Designing a minibinder against a Lactococcus esterase

The target was a GDSL-type esterase/lipase family protein from Lactococcus, or possibly one domain of it. The site lay along its C-terminal helix, with a nearby loop on one side and the N-terminal region on the other.

Target sequence: MVLHGINGDDTYGGLLRLKYVLEEEADLNFIFFGANDASPYHLIRPAEFRENLLKMISQLGVERTVLITPPFYNDDEPTHYSKLSEVELFREVILNLGKEKSLKVIDIFQIMKSSENPKNLLRADGLHFTSRAYELLVREILSVIKNP

Starting minibinder, 75 residues: MILPFKEIREKLKDVDIPKIDFTNEKDRKKFKKFKKENKKFALLFYSILKKLFKNEGKEDGDIDIDDIDYSEVLQ

At the start, the binder's F45, I48 and L49 rested on the target's helix around V138, while a binder loop containing F22 and T23 reached toward the target's E116. All structures and effects on binding here came from a prediction model, so they are presumably sensible estimates, but none was measured. Each candidate carried changes to the binder and was compared with the reference, the best design up to that point.

1. V15L with P18L was predicted to be severely damaging. In the reference, these loop residues hydrogen-bonded through their backbones to the target's K146 and R139, respectively. The candidate could not be placed on the target with confidence. Proline's rigidity may have helped shape the loop, but the two changes were never separated.

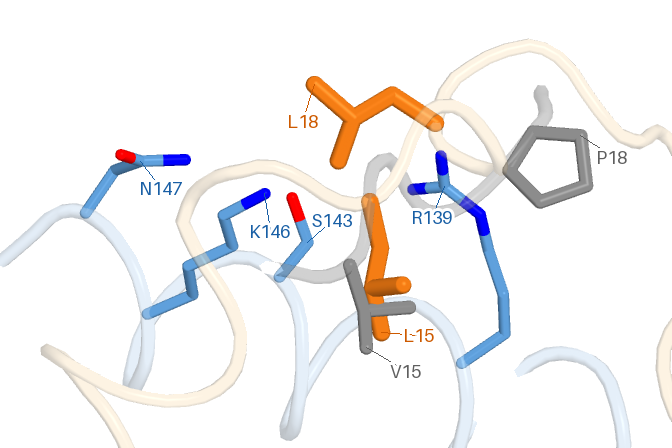
P18L and V15L laid onto the earlier pose, with old side chains in gray, new ones in orange and the target's R139, S143, K146 and N147 in blue. The close-ups each come from a single predicted structure, whose polar contacts are dashed; the text goes by what most predictions agree on, which may be fewer bonds.

2. D64S left predicted binding about the same. The aspartate, on the binder's second strand, had no lasting contact with the target, and the smaller, neutral serine only grazed the target's M1, V2 and E24. The starting design remained the reference.

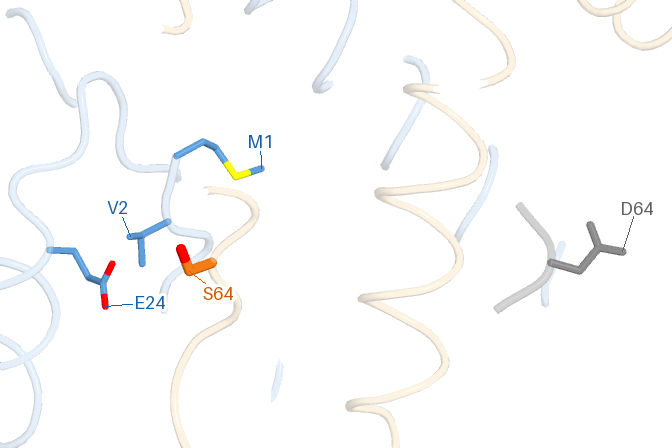
D64S beside the target's M1, V2 and E24, with the old binder laid onto the new pose.

3. D62F was predicted to be tolerated, with no clear gain. On the same strand, an aspartate without a steady partner became a ring nestled among the target's G14, L18, V21, I31, F33 and M56. Such a hydrophobic pocket suits phenylalanine, but the pose shifted, the binder's L12 left the target's L142, and the binder's D64 came close to the target's like-charged E24. These costs may have offset the packing, and the change was set aside.

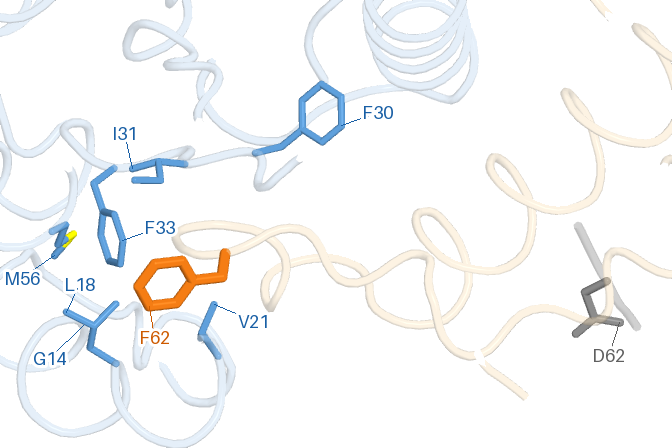
D62F among the target's G14, L18, V21, F30, I31, F33 and M56, with the old binder laid onto the new pose.

4. G57D was expected neither to help nor to hurt. Neither glycine nor aspartate at this loop position made steady contact with the target, so the added charge had no evident partner. The reference stayed as it was.

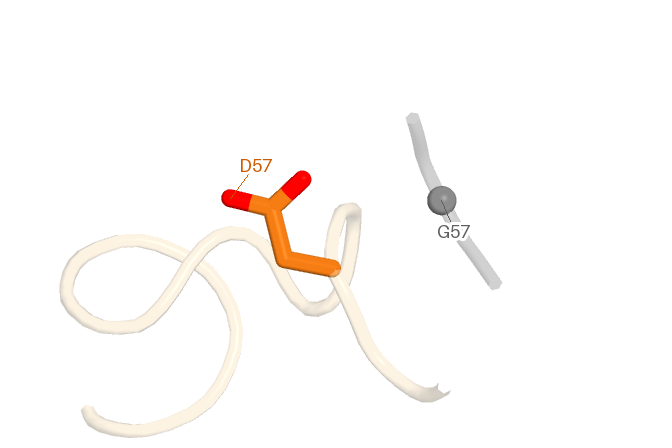
G57D, with the old binder laid onto the new pose and no target residue near enough to draw.

5. D62F with D64S was predicted to be advantageous, and this candidate became the reference. The pose shifted, and both positions, previously unengaged, formed backbone hydrogen bonds: F62 with the target's H4 and S64 with its V2. The ring filled the hydrophobic pocket, also reaching the target's L60, while the serine hydrogen-bonded to the target's N29. Neither change had helped alone. Probably the ring supplied an anchor, and serine let the strand settle where aspartate had been uncomfortably near the target's E24.

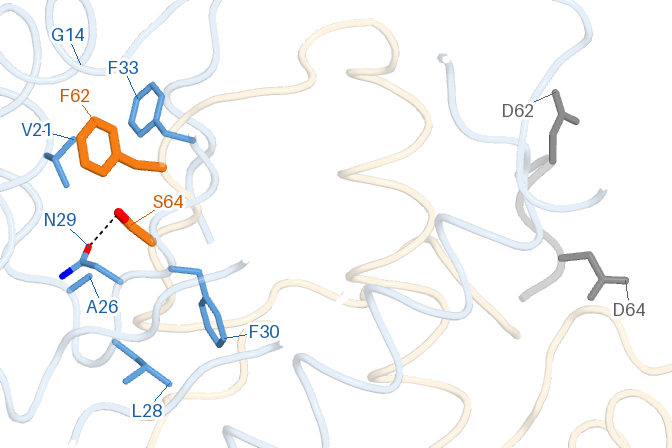
D62F and D64S with the target's G14, V21, A26, L28, N29, F30 and F33, the old binder laid onto the new pose.

6. With L52F, predicted binding was essentially unchanged. Leucine on the binder's third helix already lay against the target's M1, L3, Y134 and L137. Phenylalanine added the target's V138 and I141, although the binder's K51 lost its packing on the target's M1. The patch apparently accepted a larger hydrophobic group without rewarding it, and leucine was retained.

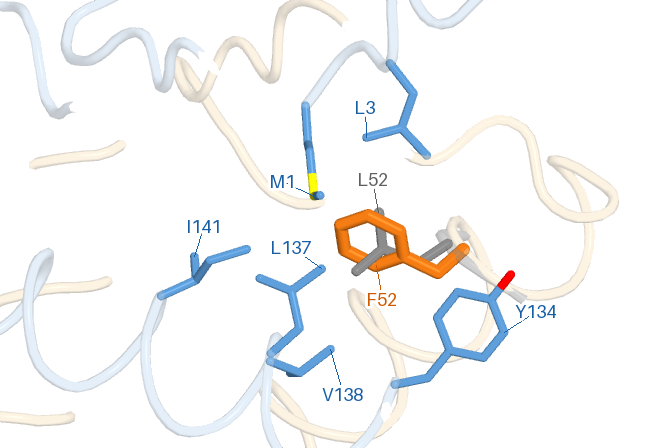
L52F against the target's M1, L3, Y134, L137, V138 and I141.

7. E59Q was predicted to be tolerated but was not carried forward. The loop glutamate had only brushed the target's F32, whereas glutamine rested on the target's H128 and F129 and hydrogen-bonded to the latter's backbone. Meanwhile the binder's E56 slipped off the target's Y134, so the loop may simply have traded contacts.

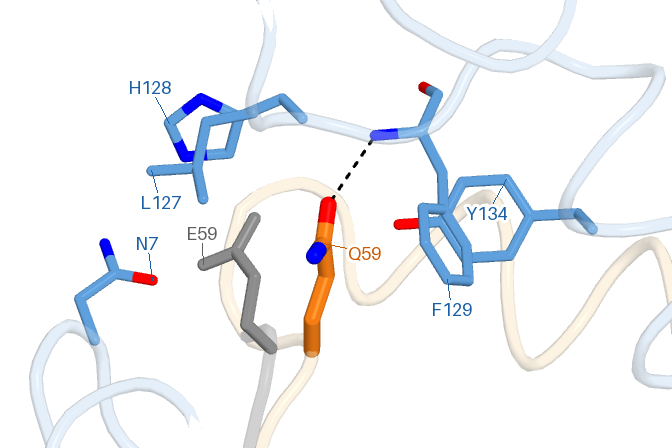
E59Q near the target's N7, L127, H128, F129 and Y134.

8. D21V was expected to hurt, and it was dropped. The loop aspartate had touched the target's S115 and hydrogen-bonded to the backbone of its E116, despite sharing that residue's charge. Valine, whose side chain cannot hydrogen-bond, made only glancing contacts. The binder's T23 also lost its bonds to the target's E116 and N117 backbone, and the binder's F22 left the target's R139, suggesting that the aspartate helped position the whole loop.

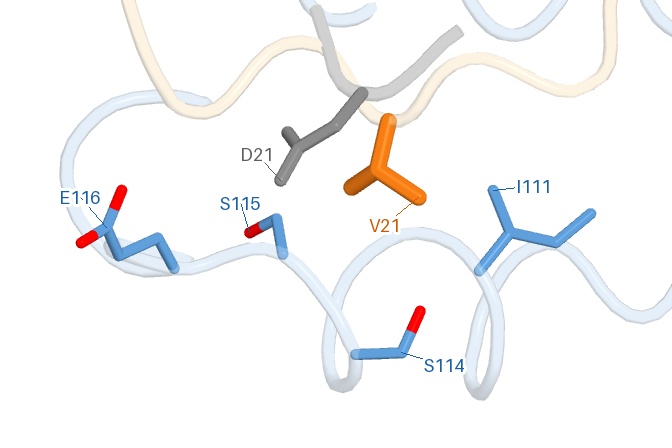
D21V beside the target's I111, S114, S115 and E116.

9. L74K made no real difference to predicted binding. Both leucine and lysine, near the binder's C-terminus, lacked steady target contacts. A new hydrogen bond from the binder's D67 to the backbone of the target's M1 brought no clear benefit, and the reference stood.

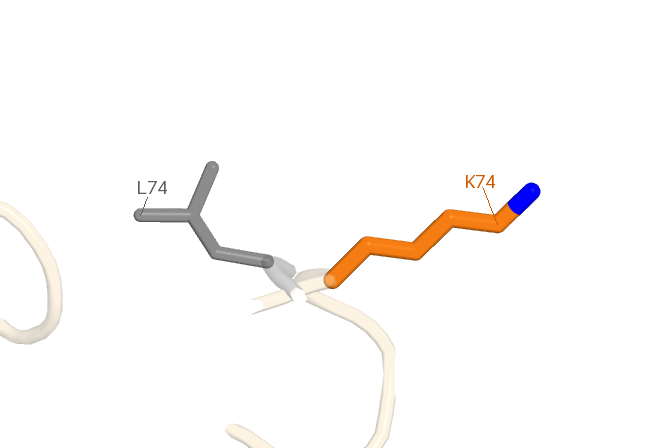
L74K, with no target residue near enough to draw.

10. Predicted binding was far weaker with L12K. Leucine on the binder's first helix had packed against the target's I145 and K146, while lysine held no steady contact. The pose shifted, and the binder's R9, L52 and K58 each lost packing. A positive charge probably fitted poorly beside an isoleucine and another lysine, so leucine stayed.

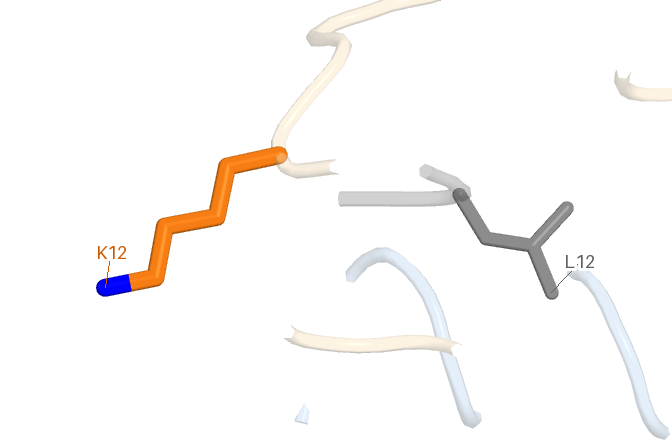
L12K, with the old binder laid onto the new pose and no target residue near enough to draw.

11. D60Q was expected to help, and it joined D62F and D64S in the new reference. In the loop leading into the second strand, aspartate had only skimmed the target's G5, I6, F32 and N36. Glutamine settled on the target's F32, and further along, the binder's S64 and D67 gained hydrogen bonds to the target's H4 and M1 backbone, respectively. The longer, neutral side chain plausibly suited an aromatic neighbor better and steadied the strand.

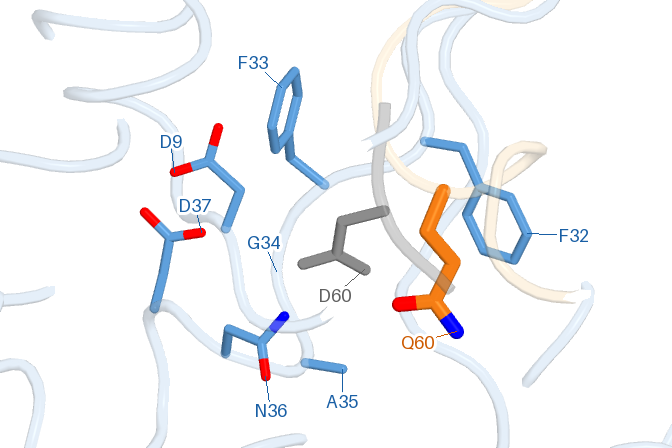
D60Q near the target's D9, F32, F33, G34, A35, N36 and D37.

12. D66N was predicted to be tolerated, without earning a place in the reference. Just past the strand, aspartate had hydrogen-bonded to the backbone of the target's M1 while sitting near its acidic E24. Asparagine bonded instead to the target's E24 and D27 backbone and still touched its A26, but the binder's I65 left the target's I145. Removing a like charge was not enough in itself.

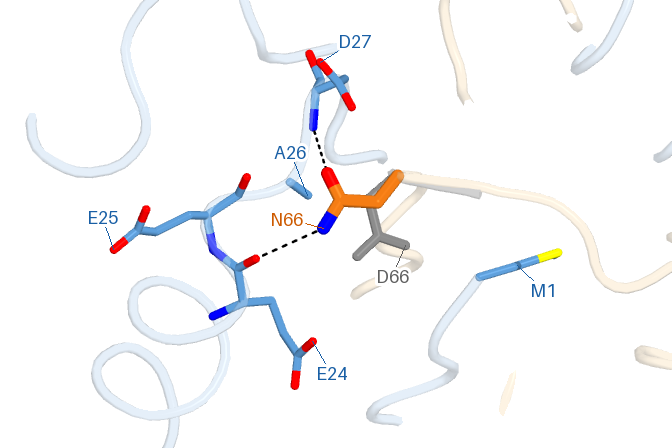
D66N beside the target's M1, E24, E25, A26 and D27.

13. F45L with L52Y gave weaker predicted binding, and neither was kept. On the third helix, F45 had spanned the target's E135, V138, R139 and L142, and leucine no longer reached R139. Tyrosine kept L52's contacts with the target's L3 and Y134 and added its L137 and V138. Because a ring had been tolerated at position 52, shrinking F45 was a reasonable suspect, though burying tyrosine's hydroxyl could also have been costly.

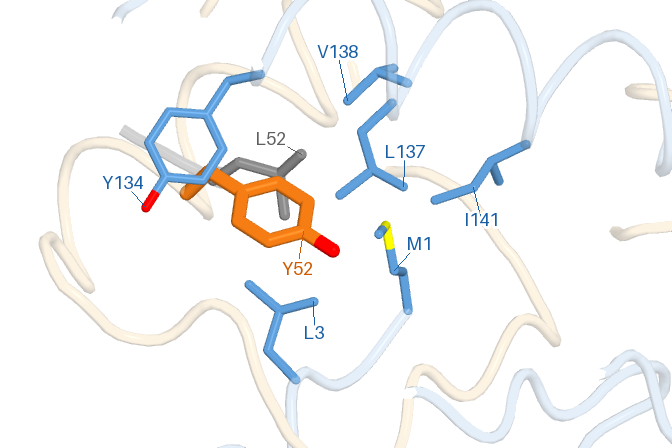
L52Y against the target's M1, L3, Y134, L137, V138 and I141.

14. S64D, which restored the starting residue, was predicted to be damaging. Serine had paired with the backbone of the target's V2 and hydrogen-bonded to its H4 and N29. Aspartate lost those bonds, merely touching V2, and placed its charge near the target's E24. This supported the idea that the F62 anchor needed a compatible neighbor, and serine remained.

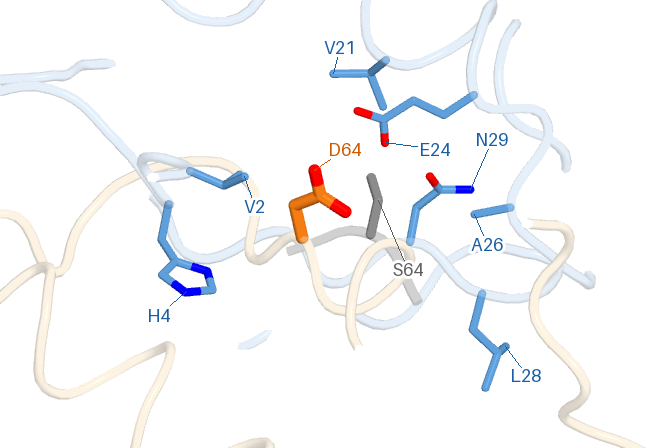
S64D among the target's V2, H4, V21, E24, A26, L28 and N29.

15. N24S with D66N was expected to have little effect. Serine gave up the loop asparagine's hydrogen bond to the target's E116, and N66 again swapped the target's M1 backbone for that of its E24 and D27. Since D66N had been neutral alone, the bond from N24 seemed dispensable. The reference was unchanged.

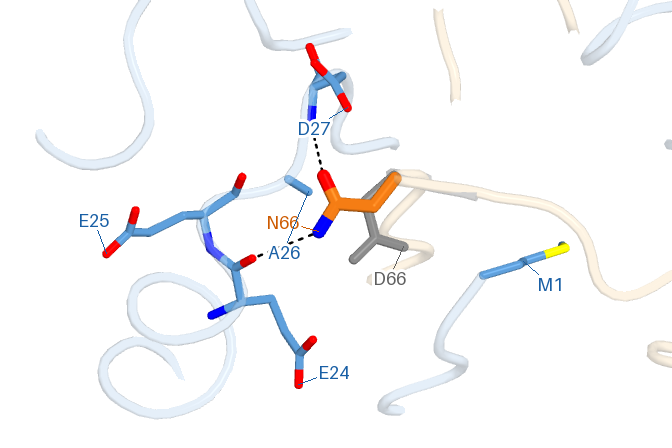
D66N near the target's M1, E24, E25, A26 and D27.

16. R9N with F45T was expected to hurt, and the pair was discarded. On the first helix, asparagine preserved arginine's hydrogen bonds to the target's I145 and K146 backbone but lost its packing on the target's I145 and P148. Threonine retained only the target's V138 from the broad patch under F45. Both side chains became smaller, and either loss of packing could have been responsible.

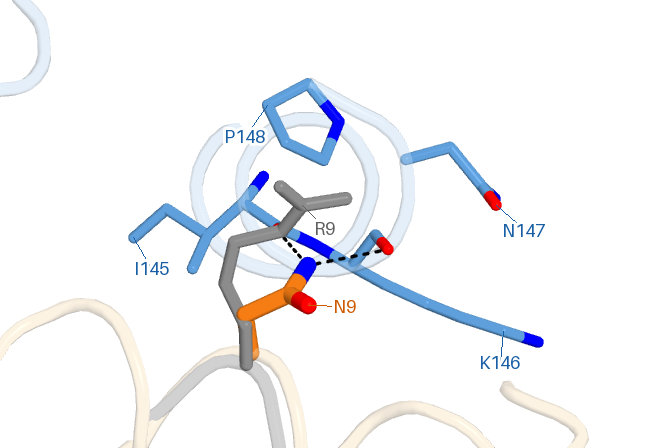
R9N beside the target's I145, K146, N147 and P148.

17. For F22T with F45I, predicted binding was much weaker, so both phenylalanines stayed. F22 had lain across the target's E135, L136 and R139. Threonine touched the target's R132 and bonded to its backbone but lost R139, while isoleucine at position 45 kept only the target's V138 and L142. The two rings had probably worked together to cover the nonpolar stems of E135 and R139, though their separate contributions remained unknown.

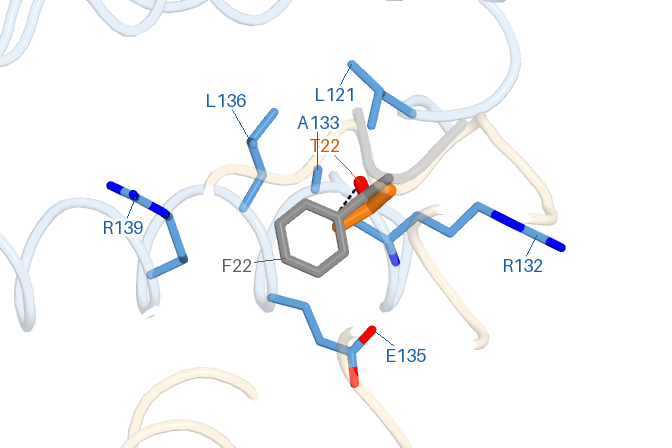
F22T near the target's L121, R132, A133, E135, L136 and R139.

18. F62Y was predicted to be tolerated, leaving the reference in place. Tyrosine kept phenylalanine's pocket contacts and backbone pairing, and added a hydrogen bond to the backbone of the target's G14. Elsewhere, the binder's I63 left the target's M1, and the binder's S64 lost its bond to the target's H4. The pocket seemed to accept either ring.

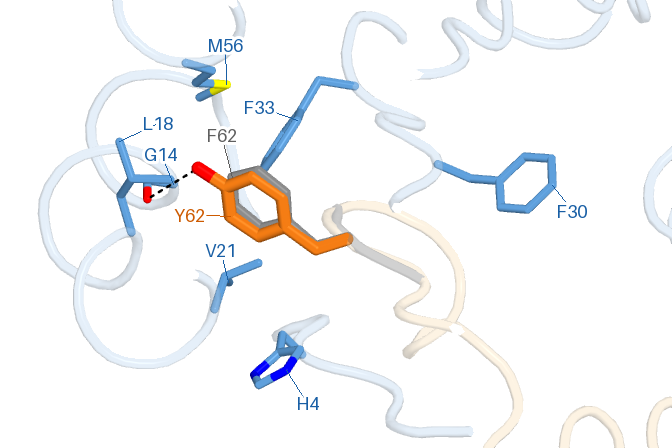
F62Y among the target's H4, G14, L18, V21, F30, F33 and M56.

The best design overall was candidate 11, carrying D60Q, D62F and D64S. Its interface was modelled with confidence, and its predicted binding was far stronger than that of the starting design.

Final sequence: MILPFKEIREKLKDVDIPKIDFTNEKDRKKFKKFKKENKKFALLFYSILKKLFKNEGKEQGFISIDDIDYSEVLQ

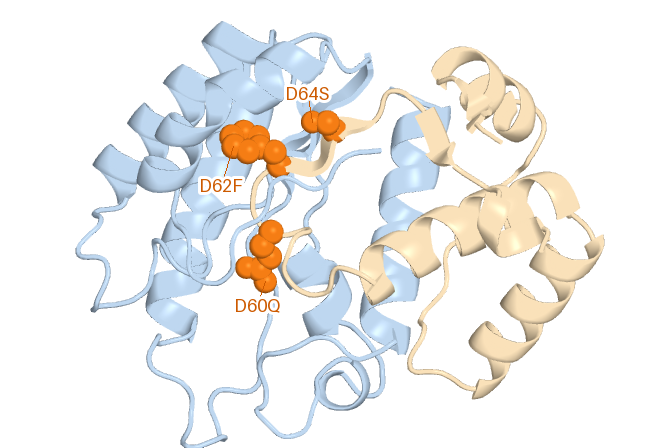
The final complex, with the target in pale blue, the binder in pale orange and side chains that differ from the start as orange spheres.

For this target, the predictions favored a binder strand paired with the backbone around the target's V2, H4 and F30. That strand did best with an aromatic ring at position 62, in the pocket lined by the target's L18, V21 and F33, together with a small, neutral hydrogen-bonding residue at 64. Just before it, position 60 favored glutamine against the target's F32.

Along the target's C-terminal helix, the predictions favored a hydrophobic leucine at binder position 12 and large rings at 22 and 45, although those rings were only ever replaced alongside other changes. The same caveat applied to keeping the binder's R9, V15 and P18. Position 21 preferred its hydrogen-bonding aspartate to valine, while the changes tried at 24, 57, 59, 66 and 74 mattered little. The predictions argued against lysine at 12, against aspartate at 60 or 64 once the strand was docked, and against trimming the rings that covered the target's R139.